# Fitting a minibinder to a greasy patch with an acidic edge

How can a small protein cover exposed hydrophobic side chains while satisfying the charges and backbone groups beside them? That was the problem posed by this site on a GH16 domain-containing protein from Pocilloporidae, where nonpolar residues on strands lay next to a glutamate-rich loop. Every structure and binding effect here was inferred by computation, and none was measured.

The target sequence: MTTSIIADVEESEEEIESKWKGYFVDNRYSAGGPANNKWYMDINMAFGNNHQFTATGSDEVGDFNFEDGKITDGKVTFRKAYNSHNVYYEGEIKGTKLEGQWWLEDVPSIKGDWAMWPATSADI

The starting binder, 65 residues long: MRIIDVDLDRVGISPAVRERFARSLRKWGATPEEGPGDRLVVTLPDNPEALLYFTAILLKYQREQ

A model of the two together, with the target as the first chain:
């Protein structure tokens, strides 16, 4: 009886975890920076049941988490939390991608575009 | 409504995870149905999140390359 109790946890798992990639555009660094001022990031996304998500990830600024992620009605919002500061992100669903604008919490006039997508999908 | 014909072997969904893949698709609003051979015909609802969730679920269950 007890030997069969913990056989299958997928039915109780409440998240879709998947690898994503993305970039943010920061036009403050025109010389010596990446092409088109795109700063690429690696993301481990976790979508939850209640139109919510979280993530962990990294880019050249550092390691980060996505906090307070919400995705519903084609819109997406979240806070990207680095160890030293927060960046707010908002945007929308475009097919299999998310895209929009970010701004710094402490200096909201510093802003730019972003996009992210699943890392290895063959487009269907 | 959108219909996606998934060749399970080609996209890397092994027989061992096929049921979990289908169950996850249903949990997030898709309707998978068996097709001929190793195919799964997946109907997506019209909401904009549906394709995003489908893609995330596929990536979650694919074999690593």
């Amino acid at each position: 009886m007890t030997t069969s109790i913990i056989a299958d946890v997928e039915e109780s798992e409440e998240e879709i975890e998947s690898k994503w990639k993305g970039y943010f555009v920061d036009n403050r660094y025109s010389a010596g920076g990446p092409a088109n001022n795109k700063w690429y990031m690696d993301i481990n996304m976790a979508f939850g049941n209640n139109h919510q998500f979280t993530a962990t990830g990294s880019d050249e600024v550092g390691d980060f988490n996505f906090e307070d992620g919400k995705i519903t009605d084609g819109k997406v919002t979240f806070r990207k939390a680095y160890n030293s500061h927060n960046v707010y992100y908002e945007g929308e669903i475009k097919g299999t991608k998310l895209e929009g604008q970010w701004w710094l919490e402490d200096v909201p006039s510093i802003k730019g575009d972003w996009a992210m997508w699943p890392a290895t999908s063959a487009d269907i | 409504m959108r219909i996606i014909d998934v060749d399970l072997d080609r996209v890397g969904i092994s027989p061992a995870v096929r049921e979990r893949f289908a169950r996850s698709l249903r949990k997030w609003g898709a309707t998978p149905e068996e097709g001929p051979g190793d195919r799964l015909v997946v109907t997506l609802p019209d909401n904009p999140e549906a394709l995003l969730y489908f893609t995330a679920i596929l990536l979650k269950y694919q074999r690593e390359q």

The binder's second helix lay across the strands, with its Leu52 against target Trp20, Phe47, Thr96 and Leu98. Its first helix met the acidic loop around target Glu14. This starting binder served as the current lead until a design outperformed it.

## 1. E49Q and T55D

Binder Glu49 touched target Thr72 and Ile93 and hydrogen-bonded to the backbone of Asp73 and Gly74, while binder Thr55 rested on target Pro118. With E49Q and T55D, predicted engagement of the target waned.

Gln49 moved to target His51 and Ile71 without those hydrogen bonds, and Asp55 met target Thr96. Either the lost backbone bonds or a new charge near nonpolar surface could have been responsible.

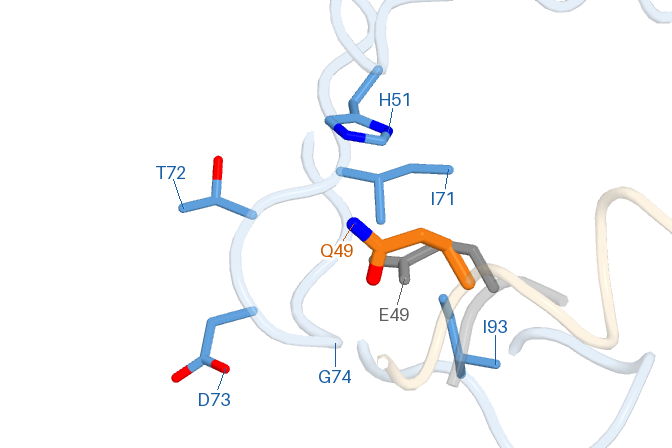
E49Q near target His51, Ile71, Asp73 and Gly74, with the old side chain gray, the new one orange and target residues blue. Here and below, any dashes link polar atoms that lie close in one sampled model; the discussion ignores those that don't recur across predictions.

## 2. K27R

In the first helix, binder Lys27 formed a salt bridge with target Glu14. The prediction for K27R was a probable wash.

Arginine kept the bridge and added contact with target Glu13. Either cation apparently sufficed in this setting, and lysine stayed.

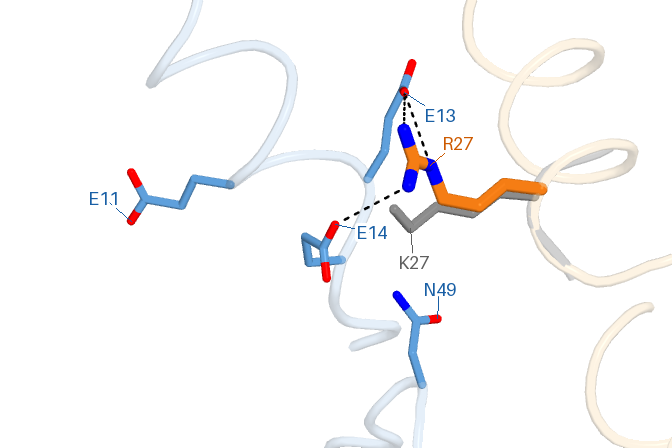
K27R beside target Glu11, Glu13, Glu14 and Asn49.

## 3. L59R

Binder Leu59, late in the second helix, lay against target Ser18, Pro118 and Thr120. Computationally, the L59R design bound comparably to the current lead.

Arginine hydrogen-bonded to the backbone of target Ala119, but binder Leu52 and Ala56 lost target Phe47. Gain and loss may have cancelled, and the replacement was set aside.

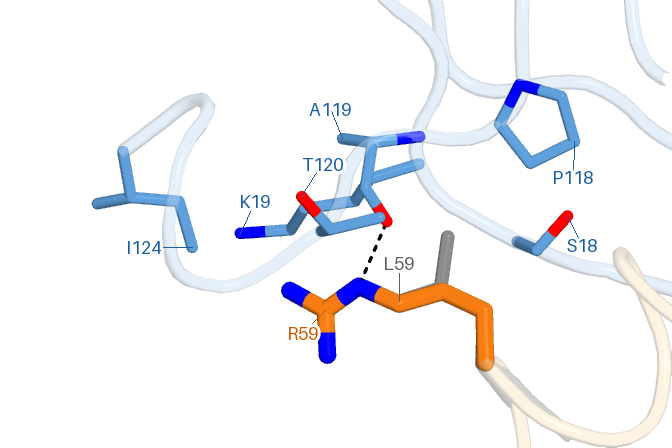
L59R near target Ser18, Pro118, Ala119 and Thr120.

## 4. I57W

Binder Ile57, in the second helix, leaned on target Ile16. The binder with I57W was predicted to be a far weaker hit than the current lead.

No reliable placement emerged. Plausibly, the large indole did not fit where isoleucine had.

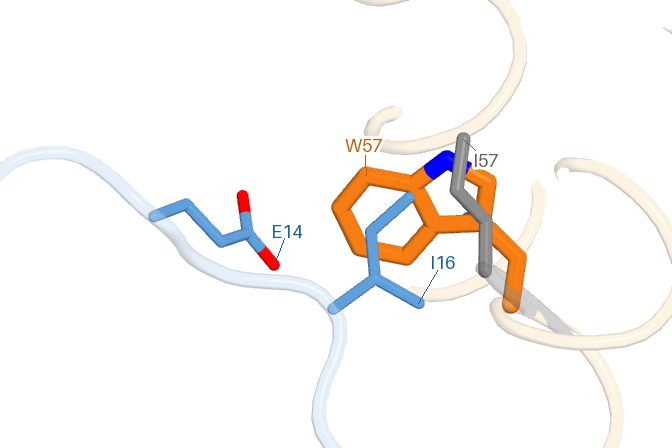
I57W beside target Glu14 and Ile16.

## 5. E49D and L59G

E49D shortened the side chain that reached the backbone of target Asp73 and Gly74, and L59G removed the one covering target Ser18, Pro118 and Thr120. Introducing both sharply lowered predicted affinity.

The binding geometry was left uncertain. Aspartate may have fallen short, and glycine tends to loosen helices, but neither was tested alone.

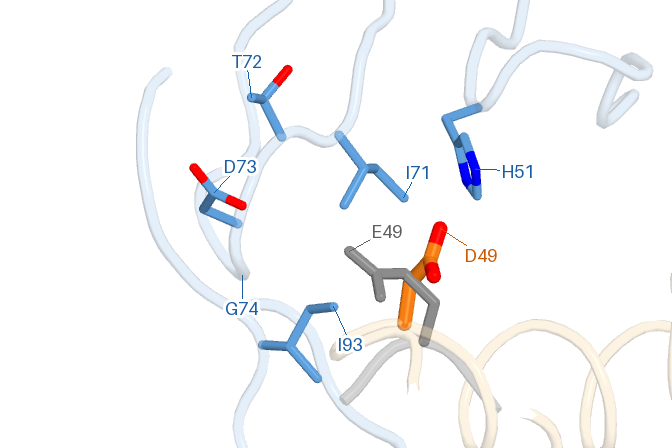
E49D near target Thr72, Asp73, Gly74 and Ile93.

## 6. Y53M

Binder Tyr53, midway along the second helix, contacted target Ile16 and Phe47. Modelled engagement by the Y53M design weakened.

Methionine held only target Phe47, the binder shifted, and its Glu49 lost the backbone hydrogen bonds. The broad, rigid ring may have helped to seat the whole helix.

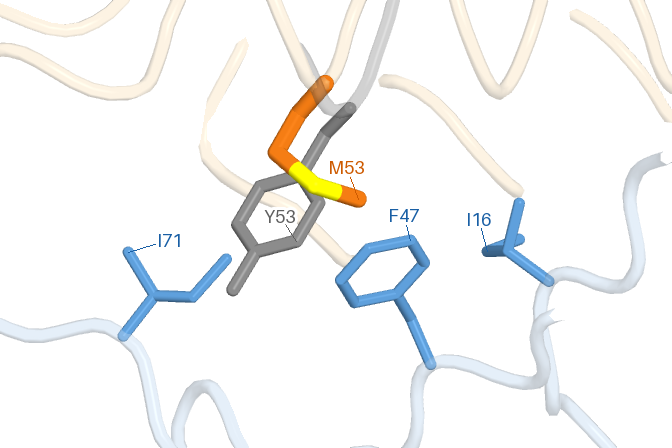
Y53M among target Ile16, Phe47 and Ile71.

## 7. E49N and L52F

Binder Glu49 held the target's backbone at Asp73 and Gly74, and binder Leu52 nestled among target Trp20, Phe47, Thr96 and Leu98. The computed verdict on E49N with L52F was a probable impairment, and a large one.

The complex could not be modelled with confidence. Phenylalanine might have crowded the patch, or the shorter, neutral asparagine might have released the backbone.

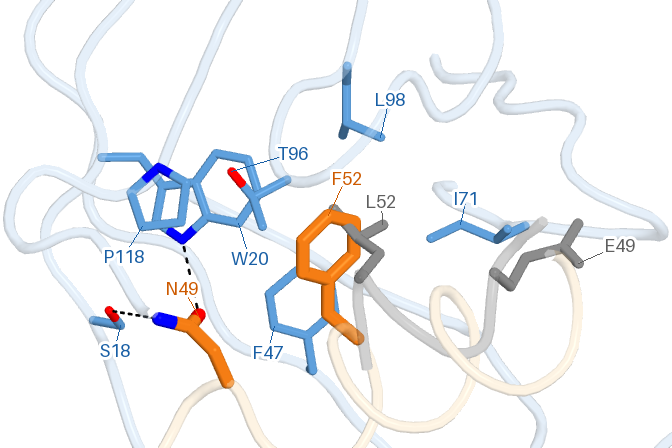
L52F and E49N, with target Trp20, Phe47, Ile71, Thr96 and Leu98.

## 8. F21M and S24L

Neither Phe21 nor Ser24, in the binder's first helix, touched the target consistently. Computationally, the design carrying F21M and S24L bound more favorably than the current lead, and both replacements were carried forward.

Leu24 grazed target Glu14 and Ile16, Met21 made no lasting contact, and binder Pro48 gained target Ile93. These contacts explained little. Leucine's preference for helices or altered internal packing might have contributed.

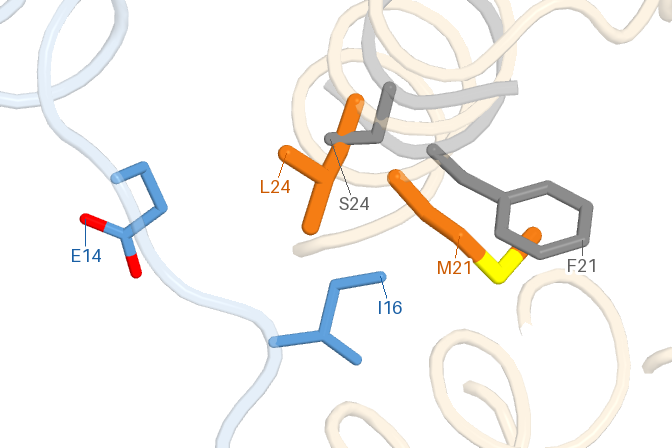
S24L and F21M, with target Glu14 and Ile16.

## 9. I57M

Binder Ile57 still rested on target Ile16. With I57M, the binder was a weaker predicted hit than the current lead.

Methionine kept that contact, but binder Tyr53 lost its own with Ile16, amid other gains and losses. Together with the tryptophan result, this suggested a preference for a compact, branched side chain.

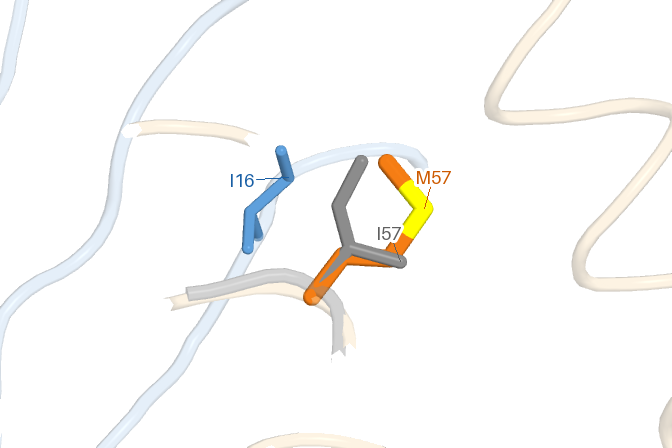
I57M beside target Ile16.

## 10. Y53I, L59W and K60Q

Binder Tyr53 covered target Ile16 and Phe47, and binder Leu59 now touched target Ser18, Lys19, Pro118 and Ala119. Binder Lys60 met target Glu17 and hydrogen-bonded to the Glu15 backbone. Introducing Y53I, L59W and K60Q greatly lowered computed affinity.

The binder shifted, leaving Ile53 on target Phe47, Trp59 on target Thr120, and Gln60 on target Ser18 and the Lys19 backbone. Losing the ring at 53 echoed design 6, although removing a cation near glutamates could also have hurt.

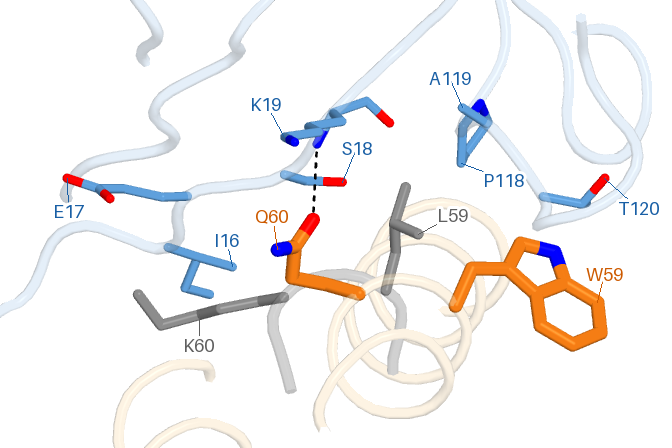
L59W and K60Q near target Glu17, Ser18, Lys19 and Thr120.

## 11. K27R, W28F and L59R

In the current lead, Lys27 only brushed target Glu13 and Asn49, Trp28 lay on target Ile16, Phe47 and Gly48, and Leu59 sat by target Ser18 and Pro118. With K27R, W28F and L59R, predicted engagement intensified, and all three were kept.

Arg27 formed a salt bridge with target Glu14, Phe28 added target Asn49, and Arg59 touched target Ser18 and Thr120. Binder Leu24 also settled onto target Ile16. Each arginine alone had earlier made little difference, which hinted at the smaller ring, but this design did not isolate it.

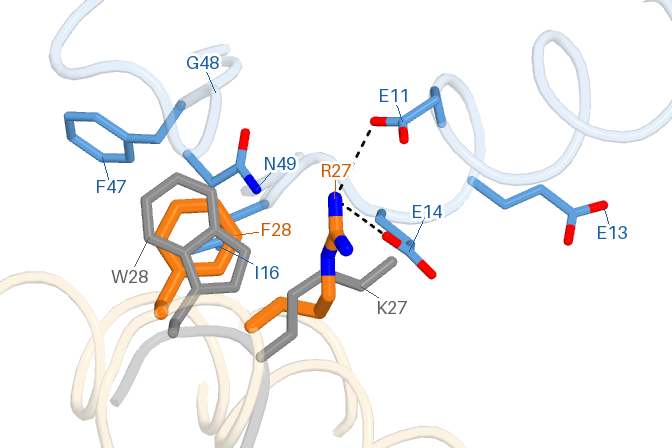
W28F and K27R near target Glu14, Ile16, Phe47 and Asn49.

## 12. L52I

Binder Leu52 contacted target Trp20, Phe47, Ile93, Thr96 and Leu98. In the calculations, L52I was a probable impairment.

Isoleucine no longer reached target Leu98, and binder Glu49 lost its hydrogen bond to target Gly74. Moving the branch toward the backbone seemingly spoiled the fit, even at equal size.

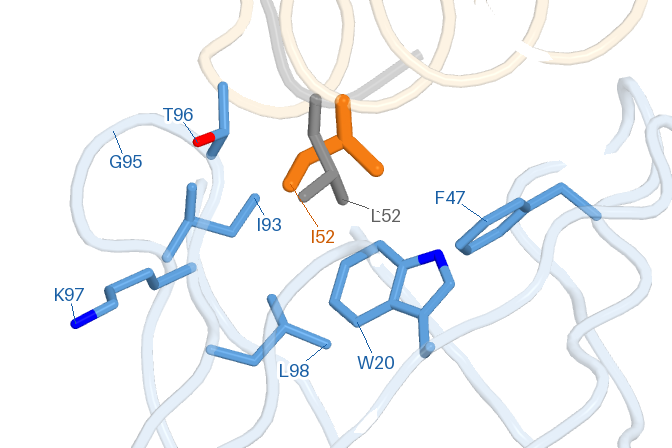
L52I among target Trp20, Phe47, Ile93, Thr96 and Leu98.

## 13. F28Q, Y53F and Q62F

Binder Phe28 and Tyr53 shared target Ile16 and Phe47, while binder Gln62 skimmed target Thr120. Computationally, the design with F28Q, Y53F and Q62F bound far less favorably than the current lead.

No trustworthy arrangement was found. Putting polar glutamine on the hydrophobic patch was a plausible cause, inseparable here from the lost hydroxyl at 53 or the new ring at 62.

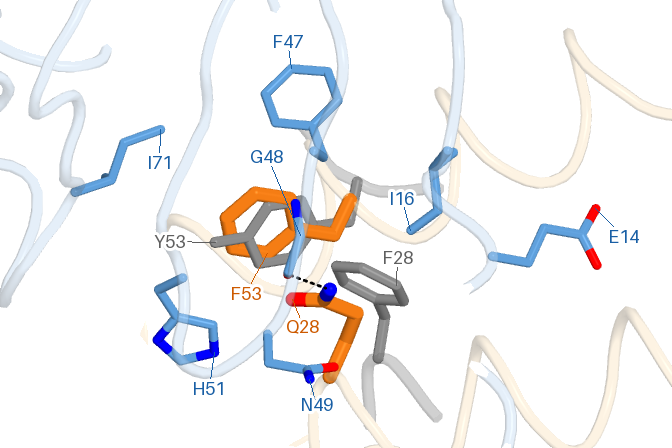
F28Q and Y53F near target Ile16, Phe47, His51 and Ile71.

## 14. Y61F

Binder Tyr61, near the end of the second helix, had no persistent partner on the target. The binder with Y61F was a stronger predicted hit and became the current lead.

Phe61 scarcely reached target Glu14, but the first helix gained contacts. Binder Arg20 met target Glu14, binder Arg23 formed a salt bridge with target Glu11, and binder Arg27 hydrogen-bonded to that residue's backbone. Removing the hydroxyl may have acted indirectly, by adjusting how the helices packed together.

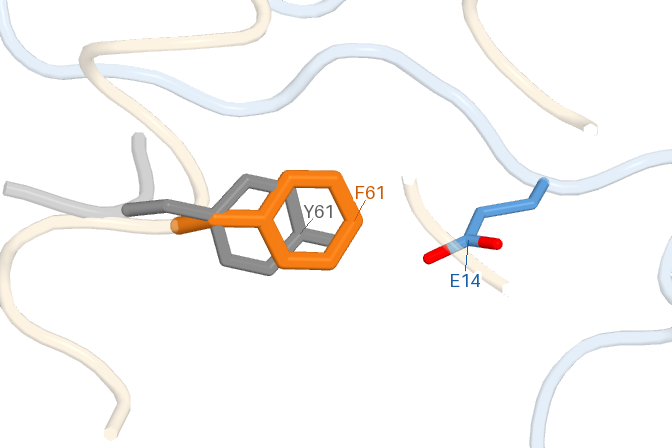
Y61F near target Glu14.

## 15. R27K, F28H and Q62V

Binder Arg27 now hydrogen-bonded to target Asn49 and the backbone of Glu11, Ser12 and Glu14. Binder Phe28 covered target Ile16, Phe47 and Gly48, and binder Gln62 grazed target Ala122 and Asp123. Introducing R27K, F28H and Q62V steeply lowered expected affinity.

Lys27 retained only the target's Ser12 backbone, His28 kept only target Ile16, and Val62 had no stable contact. Thinner hydrogen bonding and poorer hydrophobic cover may both have counted.

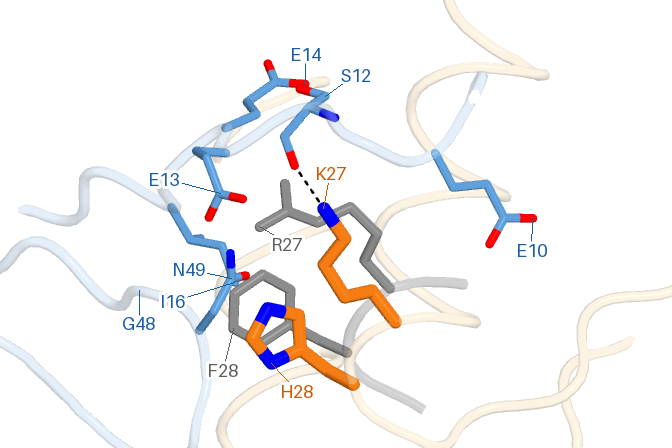
R27K and F28H beside target Ser12, Glu14, Ile16 and Asn49.

## 16. F28W

F28W restored the original tryptophan where binder Phe28 met target Ile16, Phe47 and Gly48. Predicted engagement fell drastically.

Tryptophan touched the same residues, but binder Leu24 lost target Ile16, reversing its gain in design 11. The larger ring perhaps obstructed its neighbor, though the contacts hardly explained so large a drop.

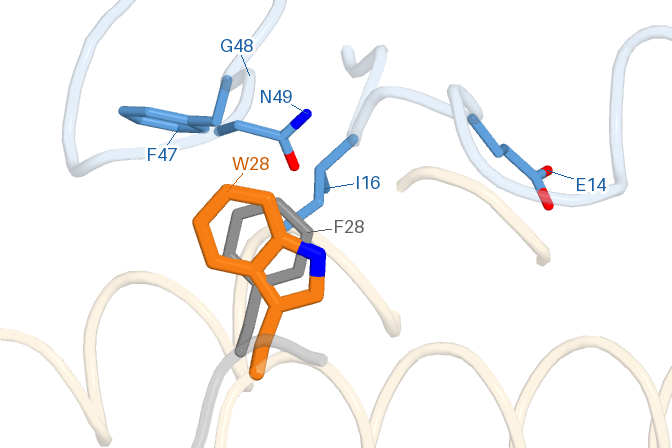
F28W against target Ile16, Phe47 and Gly48.

## 17. Y53I and A56L

Binder Tyr53 by now touched target Ile16, Phe47 and Ile71 and hydrogen-bonded to His51, while binder Ala56 sat on target Phe47. For Y53I with A56L, the prediction was a probable severe impairment.

Ile53 lost target His51 and Ile71, and Leu56 spread onto target Trp20 and Pro118. The binder shifted, and its Arg20 and Arg23 lost their salt bridges. Either the missing ring or the extra bulk could have unseated it.

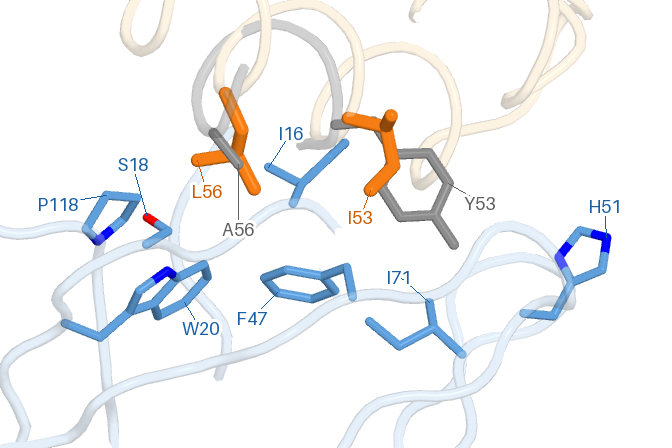
Y53I and A56L among target Ile16, Trp20, Phe47, His51 and Pro118.

## 18. L24Y and L51Q

Binder Leu24 lay against target Glu14 and Ile16, and binder Leu51 against target Gly95 and Thr96. Computationally, the design carrying L24Y and L51Q bound much less favorably than the current lead.

Tyr24 met target Glu13 instead, Gln51 made no regular contact, and binder Arg20 lost its salt bridge. Tyrosine may have disturbed the acidic loop, but the loss at 51 could have mattered as much.

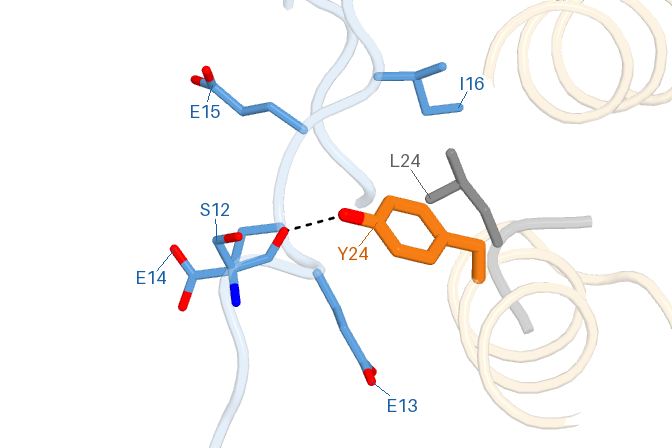
L24Y beside target Glu13, Glu14 and Ile16.

## 19. R27K

R27K alone replaced the binder arginine that tied target Asn49 to the acidic loop's backbone. The result was a weaker predicted hit than the current lead.

Lysine traded that network for a salt bridge with target Glu14, while binder Arg20 switched to target Glu13. Arginine can donate hydrogen bonds in several directions, which apparently mattered here but not in design 2, where the network had not formed.

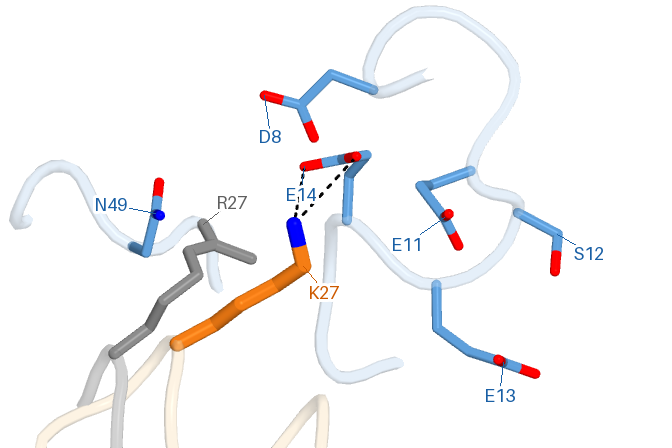
R27K near target Glu11, Ser12, Glu13, Glu14 and Asn49.

## What the target asked of a binder

Design 14 was the best overall. It carried F21M, S24L, K27R, W28F, L59R and Y61F, and was predicted to bind far better than the starting binder.

Its sequence: MRIIDVDLDRVGISPAVRERMARLLRRFGATPEEGPGDRLVVTLPDNPEALLYFTAILRKFQREQ

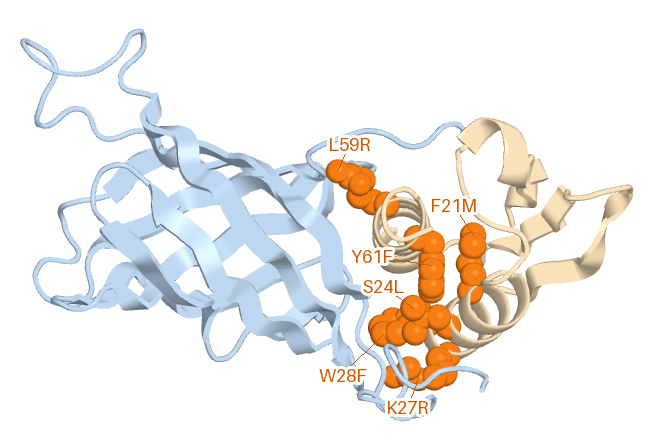
The whole final complex, with the target pale blue, the binder pale orange and side chains that differ from the start as orange spheres.

On the hydrophobic patch, the predictions favored closely fitted shapes: binder Leu52 reaching target Trp20 and Leu98, binder Phe28 and Tyr53 over target Ile16 and Phe47, and compact binder Ile57 beside target Ile16. The binder's Leu24, Leu51 and small Ala56 completed this surface, though they were only changed alongside other positions.

Around the edge, the predictions favored arginine at binder position 27, once it could reach the acidic loop's backbone, with binder Arg20, Arg23 and Lys60 pairing with target glutamates. Glutamate at binder position 49 appeared suited to the backbone of target Asp73 and Gly74, though no design isolated it. Phenylalanine was preferred to tyrosine at binder position 61 despite minimal contact, and position 59 accepted leucine or arginine.

The predictions argued against tryptophan at binder positions 28 and 57, methionine at 53 and 57, and isoleucine at 52. Each of those replacements was hydrophobic, so greasiness alone was not enough: the favored side chains fitted the patch while leaving the polar groups around it within reach of their partners.